Design review of a nanobody against Csa5

The starting design is a 121-residue nanobody (VHH) modelled against the archaeal type I-A CRISPR-associated protein Csa5, where it lies across a mostly helical surface using both its CDR loops and its framework. All structures and effects on binding described here are computed predictions, not measurements.

Target sequence: MSYSRSVDNLAKALAVLIVEEENYSYIDKLGYAPSKDLALYYLREALRDLHSLIRGGGFEKPYARKLLSQINLDDAEKAIEKIGEISTRRELREYLSMLASKALAISAKALLKEEKKEEGG

Starting nanobody: EVQLLESGGGLVQPGGSLRLSCAASGFTVSDYLMSWVRQAPGKGPEWVSGINGKGGSTYYADSVKGRFTISRDNSKNTLYLQMNSLRAEDTAVYYCAKLYRDRGGQFRLYRGQGTLVTVSS

Predicted complex (target, then binder):
């Protein structure tokens, strides 16, 4: 099983929080989070927030619902668990940077595509 | 009022370099995650790079990693993108961007008019 699928799912989860709630806070926290334990805490908190959105049924935007429909949450959890296997600060920073970059790319594509798709602004 | 003014685009040969600037007003760039986004003719928008607010951690799309460098100068409230080893596929209008919620509640990327980069033999 490719690690890239698991990372993509976690990145999509972060992107849903960005596009539905304007919540960049996890990207910022990952940028400051040198320790493994803190990164695990932040990412588990992000998935908890996503589960709360799902249970609340409050997805307002079609592009957030579309992103959510593409997420395998078990794979997203596996991407978080991969952090426990990382042994160096450099590897951890590189993993978190890749994750944040994927989430930003997904969110920007979704937001810009939806703005231009219909009435344009 | 938030304003973003991109500059520095132009015509350059493959392998060349350009430095883009984004002068921001109406907010402090170091308080936000700032991004560069590009749009090639006839294609959808593509997120290129980002820099987080507090820690200054940088993020890159795979297509530009190793060639582009995002930075900022907080004293000038200005964001930069150093583009090296330019390729024809880098031809696009480049925008700096900040995520924002508009008055209608829609999530948007605030961006300026953009600056055109043309990479051609």
């Amino acid at each position: 099983m490719s690690y890239s699928r698991s990372v993509d799912n976690l990145a999509k989860a972060l992107a849903v929080l960005i596009v539905e709630e304007e919540n960049y806070s996890y990207i910022d926290k990952l940028g400051y989070a040198p320790s493994k334990d803190l990164a695990l805490y932040y990412l588990r908190e992000a998935l908890r927030d996503l589960h709360s959105l799902i249970r609340g049924g409050g997805f307002e935007k079609p592009y957030a619902r579309k992103l959510l429909s593409q997420i395998n949450l078990d794979d997203a959890e596996k991407a978080i668990e991969k952090i426990g296997e990382i042994s160096t600060r450099r590897e951890l920073r590189e993993y978190l940077s890749m994750l944040a970059s994927k989430a930003l790319a997904i969110s920007a594509k979704a937001l810009l595509k939806e703005e231009k798709k219909e009435e344009g602004g | 009022e938030v304003q973003l003014l991109e500059s520095g685009g132009g015509l350059v040969q493959p392998g060349g370099s350009l430095r883009l600037s984004c002068a921001a007003s109406g907010f402090t760039v170091s308080d936000y995650l700032m991004s560069w986004v590009r749009q090639a003719p006839g294609k959808g928008p593509e997120w290129v790079s980002g820099i987080n607010g507090k820690g200054g951690s940088t993020y890159y799309a795979d297509s530009v990693k190793g060639r582009f460098t995002i930075s900022r100068d907080n004293s000038k409230n200005t964001l930069y993108l150093q583009m090296n080893s330019l390729r024809a596929e880098d031809t696009a209008v480049y925008y700096c961007a900040k995520l924002y919620r508009d008055r209608g509640g829609q999530f948007r990327l605030y961006r300026g008019q953009g600056t055109l980069v043309t990479v051609s033999s």

Numbering runs sequentially along each chain and follows no antibody scheme. Framework W47 rests on the target helix carrying S101, L104, A105 and A108, while framework V37 and P45 cover target L112. In CDR2, Y59 lies against target I27, S97, A100, S101 and L104. L33 in CDR1 and L99 in CDR3 meet target Y24, and CDR3 residues R101 and F107 reach E22 in the same target loop. Each candidate is made from the running best and compared with it.

The predicted binding outlook for F107L is likely positive. The CDR3 phenylalanine rests against target E22, and leucine keeps that contact while adding target L111. The smaller, more flexible side chain may fit better between the target's loop and helix. F107L is carried forward.

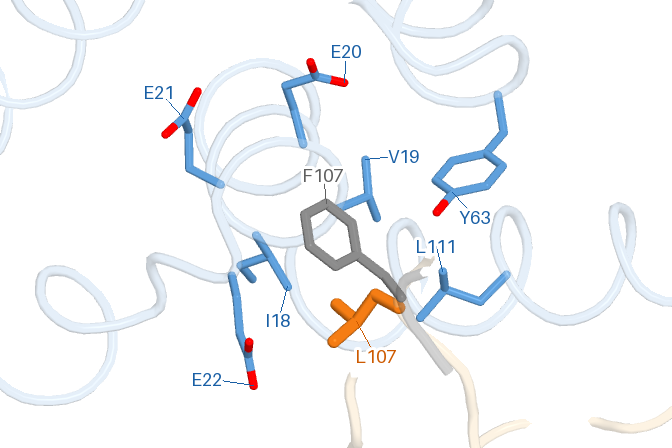
F107L, with the old side chain in gray, the new one in orange, and target residues including I18, E22 and L111 in blue. In every panel, a dashed line is a polar contact in that particular model; a bond that most other predictions lack is treated as absent in the text.

The predicted affinity conferred by R101K roughly equals that of the running best. Arginine at this CDR3 position forms a salt bridge with target E22, and lysine preserves it while also packing against the glutamate. Either cation appears to serve, and the running best keeps its arginine.

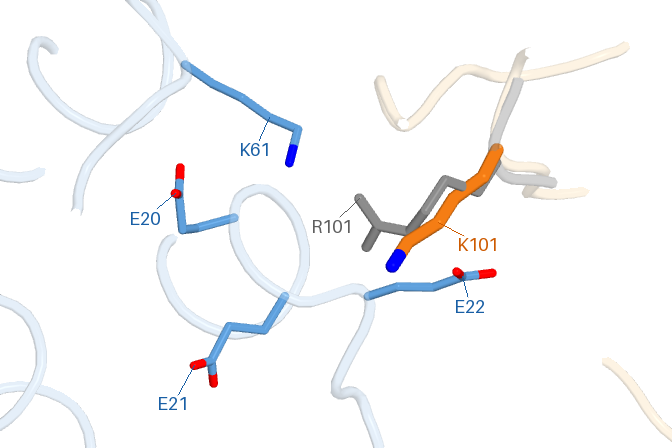
R101K beside target E20, E21, E22 and K61.

Taken alone, the Q106I variant is expected to bind about as tightly as the running best. The CDR3 glutamine only grazes target K61, Y63 and E114, and isoleucine just brushes the first two. A hydrophobic side chain probably gains little with so little surface to bury, and the mutation is not kept.

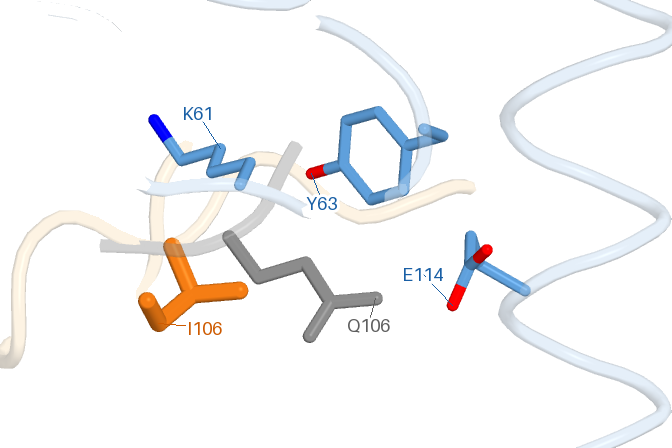
Q106I near target K61, Y63 and E114.

With the running best as the baseline, Y59H/R108S lowers predicted affinity. Binder Y59 had covered target I27, A100, S101 and L104, whereas R108 in CDR3 hardly reached target E115. The variant cannot be placed reliably, so its contacts are unknown. Replacing the well-packed tyrosine with a smaller, more polar ring is the likelier cause, although the pair does not isolate it.

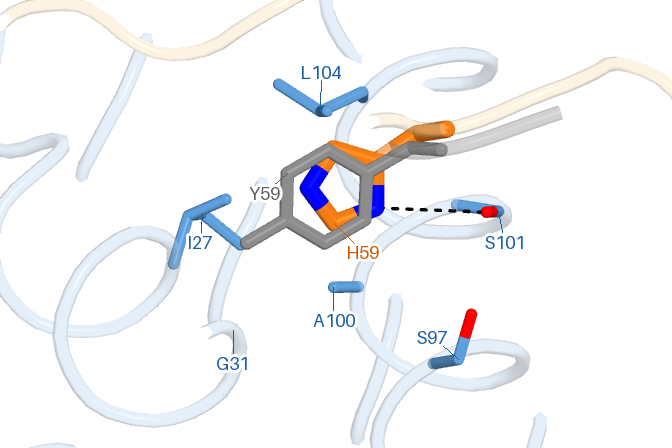
Y59H with target residues including I27, A100, S101 and L104.

For R101F, the computed binding outlook is likely negative. Phenylalanine spreads over target E22, N23 and Y24 but gives up the arginine's salt bridge to E22. The added packing apparently does not make up for removing a positive partner from this acidic loop, so arginine stays.

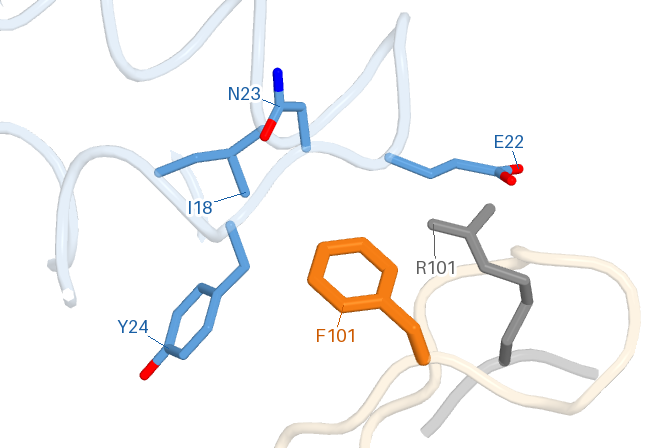
R101F near target I18, E22, N23 and Y24, with the old binder laid onto the new pose.

The modelled affinity of L33I/R101K is about level with that of the running best. Isoleucine in CDR1 touches target Y24 and L104 just as leucine does, and lysine again maintains the salt bridge to target E22. Both mutations conserve the existing chemistry, and neither is adopted.

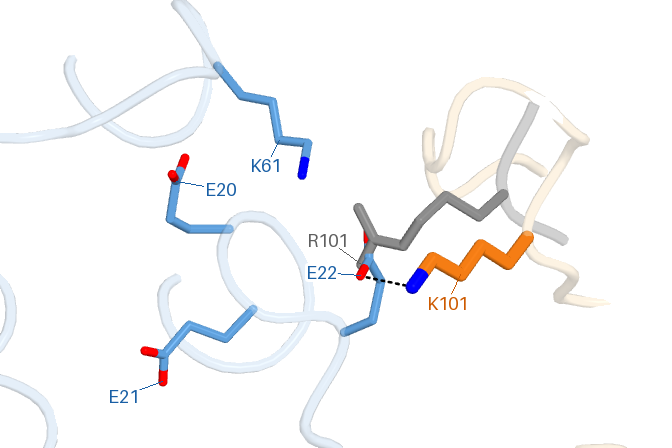
The R101K mutation of this pair, with target E20, E21, E22 and K61.

On its own, G55N may well make the nanobody bind more tightly than the running best, according to the prediction. The CDR2 glycine has no side chain and only skims target Y32. Asparagine hydrogen bonds to the backbone of target D28 and lies against G31 and Y32, which plausibly gives CDR2 a firmer hold on that helix. Elsewhere, binder Q106 comes to rest on target K61. G55N joins F107L in the running best.

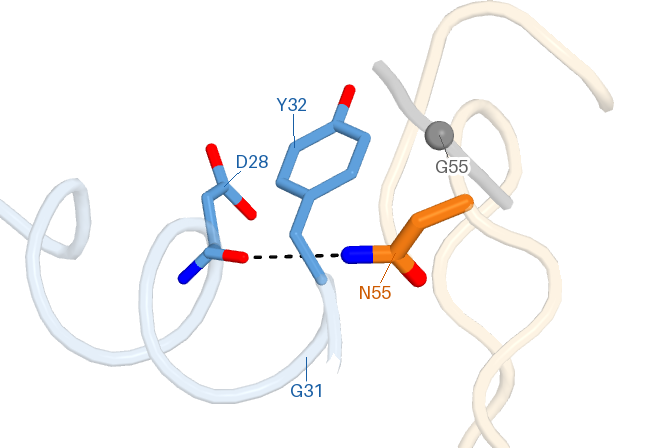
G55N beside target D28, G31 and Y32.

Against this new baseline, S57N leaves predicted affinity about where it is. Serine and asparagine at this CDR2 position both hydrogen bond to the backbone of target G31. The longer side chain adds some packing on the same glycine without evident benefit, so serine remains.

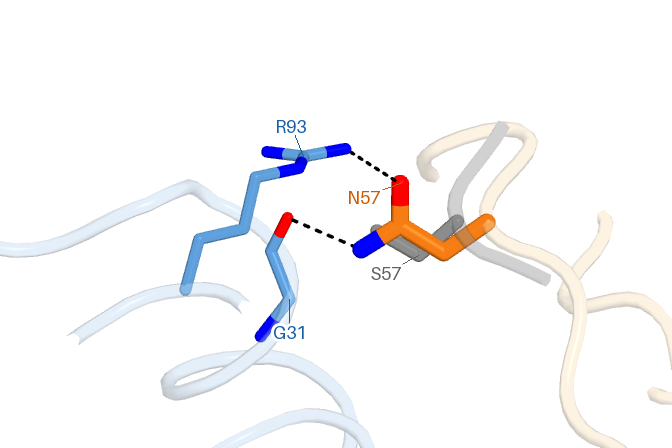
S57N with target G31 and R93.

The modelled outlook for R101A/G105Y is likely weaker binding. In the running best, R101 engages target E22 through packing, a salt bridge and a hydrogen bond to its backbone, while alanine scarcely reaches E22 or Y24. The new CDR3 tyrosine makes only glancing contact with target E22 and K61. The rest of the loop shifts too: binder L99 trades target Y24 for A108, binder L109 gains target E115, binder Q106 leaves target K61, and binder R108 loses a salt bridge to target E118. The lost charge pairs could explain the decline, but so could replacing a flexible glycine.

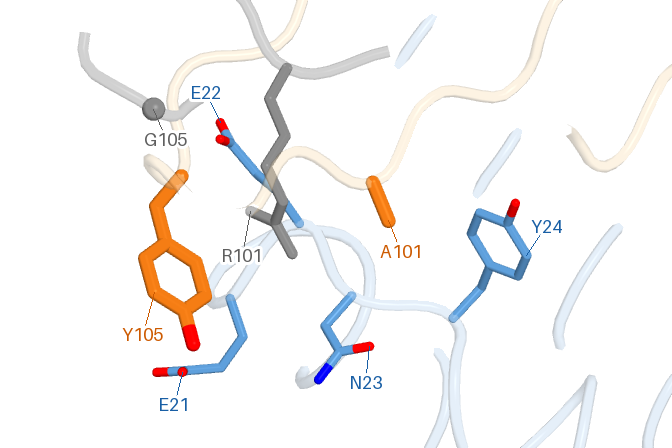
R101A/G105Y near target E21, E22, N23 and Y24, with the old binder laid onto the new pose.

The affinity computed for N52H/R108K trails that of the running best. Histidine in CDR2 keeps the asparagine's hydrogen bond to target D28 and adds packing there, while lysine keeps the arginine's salt bridge to target E118. The contacts do not explain the decline, and both mutations are dropped.

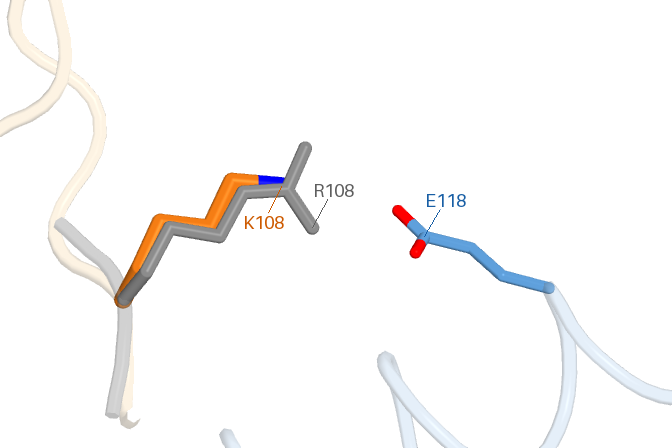
The R108K mutation beside target E118.

The L33M/L107Y variant is predicted to bind less tightly than the running best. Binder L33 touches target L104 in the current model, and methionine reaches Y24 as well. At binder position 107, tyrosine retains target E22 and L111 and adds V19, but loses the leucine's contact with Y24 and its backbone hydrogen bond to E22. An aromatic ring may be too bulky here, which would agree with F107L, though the methionine could also contribute.

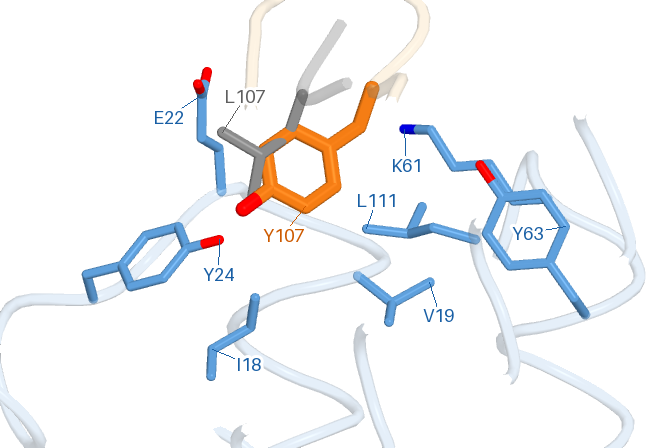
L107Y among target residues including V19, E22, Y24 and L111.

Relative to the running best, L33D/L107V reduces expected affinity. Aspartate exchanges target L104 for Y24 and brings a negative charge close to target D28. Valine still touches target E22 and L111, but loses Y24, and its backbone hydrogen bond goes to target K61 instead of E22. Binder L109 also comes away from target A108. Charge repulsion and poorer hydrophobic packing are both plausible causes that this candidate cannot separate.

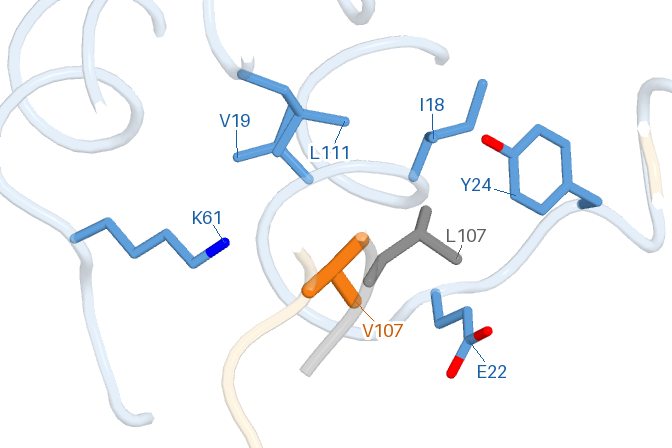
L107V with target residues including E22, Y24, K61 and L111.

The predicted binding outlook for L99F/Q106R is strongly positive. Phenylalanine keeps the leucine's contact with target Y24 and extends to target L111, spanning loop and helix. Where glutamine had leaned on target K61, arginine lies against target E22 and forms salt bridges with both E22 and E118. Binder L107 gains target N23, while binder R101 loses its salt bridge to E22 and binder L109 loses target L111. Fuller hydrophobic packing and better charge pairing may both feed this large gain, and the two CDR3 mutations are carried forward together.

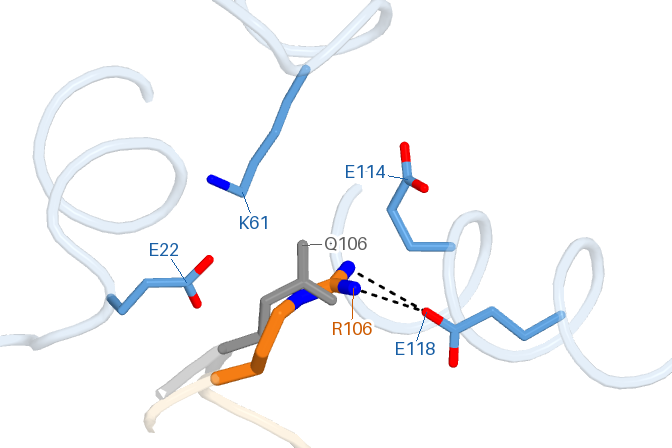
Q106R with target E22, K61, E114 and E118.

The predicted affinity conferred by Y59E falls far below that of the running best. The tyrosine sits on target I27, A100, S101 and L104, and with glutamate in its place the model finds no dependable arrangement of the complex. This largely nonpolar patch probably offers a carboxylate little in return for the water it must shed.

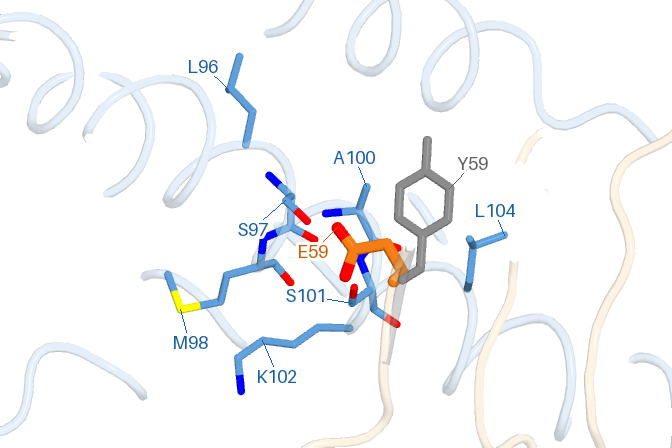
Y59E laid onto the earlier design's pose, with target residues including S97, A100, S101 and L104.

Taken alone, Y59I is expected to bind far less tightly than the running best. Again the variant has no trustworthy placement to compare with the tyrosine's packing. Because isoleucine is nonpolar, the result suggests that hydrophobicity is not enough, and that the tyrosine's reach, flat ring or hydroxyl matters.

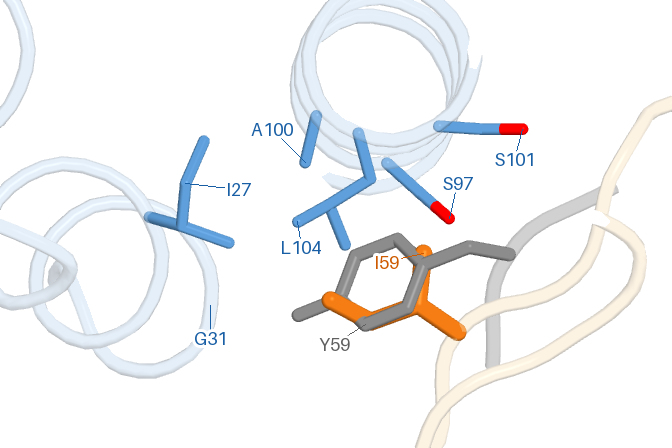
Y59I with target residues including I27, G31, A100 and L104.

With the running best as the baseline, N55G/R106H lowers modelled affinity. The restored glycine replaces the asparagine's packing on target Y32 with a backbone hydrogen bond to it. Histidine, shorter than arginine and mostly uncharged, loses the salt bridges to target E22 and E118 and only grazes E22 and K61. Binder L107 also loses target N23. The result fits a role for the arginine's charge, although it also undoes the earlier gain at position 55.

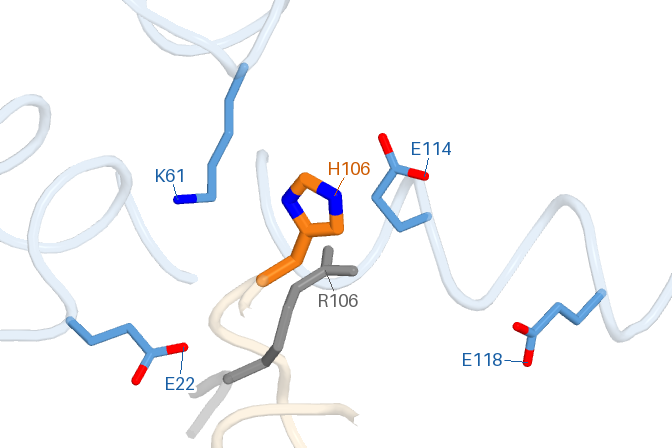
R106H near target E22, K61, E114 and E118.

For Y59F/L107I, the computed binding outlook is strongly negative. Phenylalanine covers the same target residues as tyrosine, I27, A100, S101 and L104, but neighbouring binder T58 loses its backbone hydrogen bond to target S97. Isoleucine keeps only target Y24, giving up the leucine's packing on E22, N23 and L111 and its backbone hydrogen bond to E22. Branching close to the backbone may disturb CDR3, but a cost from the missing tyrosine hydroxyl cannot be excluded.

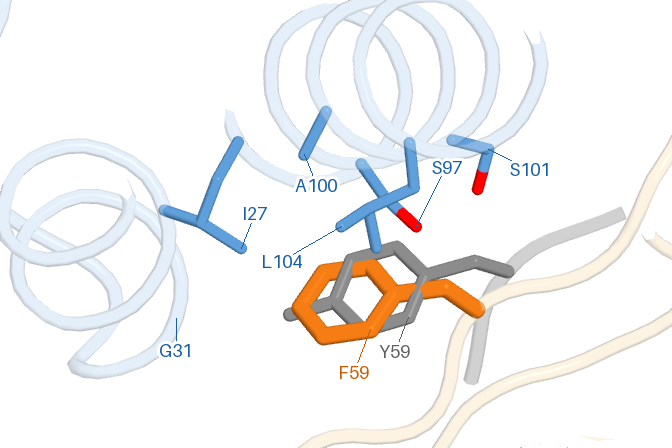
Y59F with target residues including I27, S97, S101 and L104.

The best design overall is G55N/L99F/Q106R/F107L. It is predicted to bind far better than the starting nanobody, and its interface is modelled with confidence.

Final nanobody: EVQLLESGGGLVQPGGSLRLSCAASGFTVSDYLMSWVRQAPGKGPEWVSGINGKNGSTYYADSVKGRFTISRDNSKNTLYLQMNSLRAEDTAVYYCAKFYRDRGGRLRLYRGQGTLVTVSS

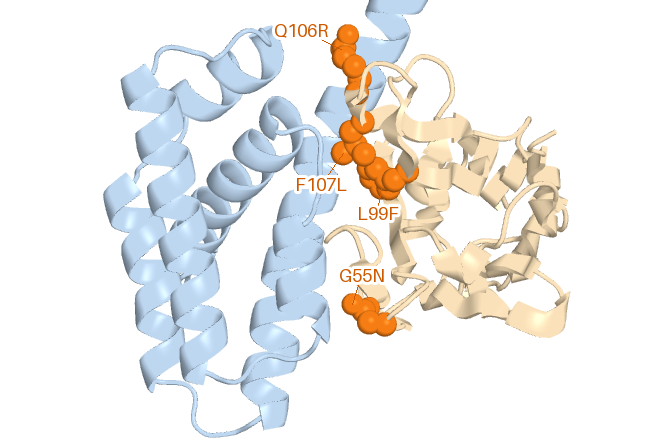
The whole final complex, with the target in pale blue, the binder in pale orange and the side chains that differ from the start as orange spheres.

The predictions favor a binder that covers the target helix from A100 to L112 with aromatic and aliphatic side chains. Binder Y59 appears central, since every candidate that replaces it fares worse. Binder V37, P45, W47 and L109 extend that cover, although their preferences are untested. Between target Y24 and L111, the favored residues are leucine at binder position 107 and phenylalanine at 99, the latter introduced only together with R106. Binder position 33 accepts leucine or isoleucine.

Around this core, the predictions favor positive charge facing target E22 and E118, supplied by binder R101, R106 and R108, with lysine tolerated at 101 where it was tried. Along target D28 to Y32, they favor small polar side chains: asparagine at binder positions 52 and 55, and serine or asparagine at 57. They argue against replacing binder Y59 or removing the charge at 101. On the less certain evidence of paired mutations, they also discourage an acid at 33 and tyrosine or a beta-branched residue at 107.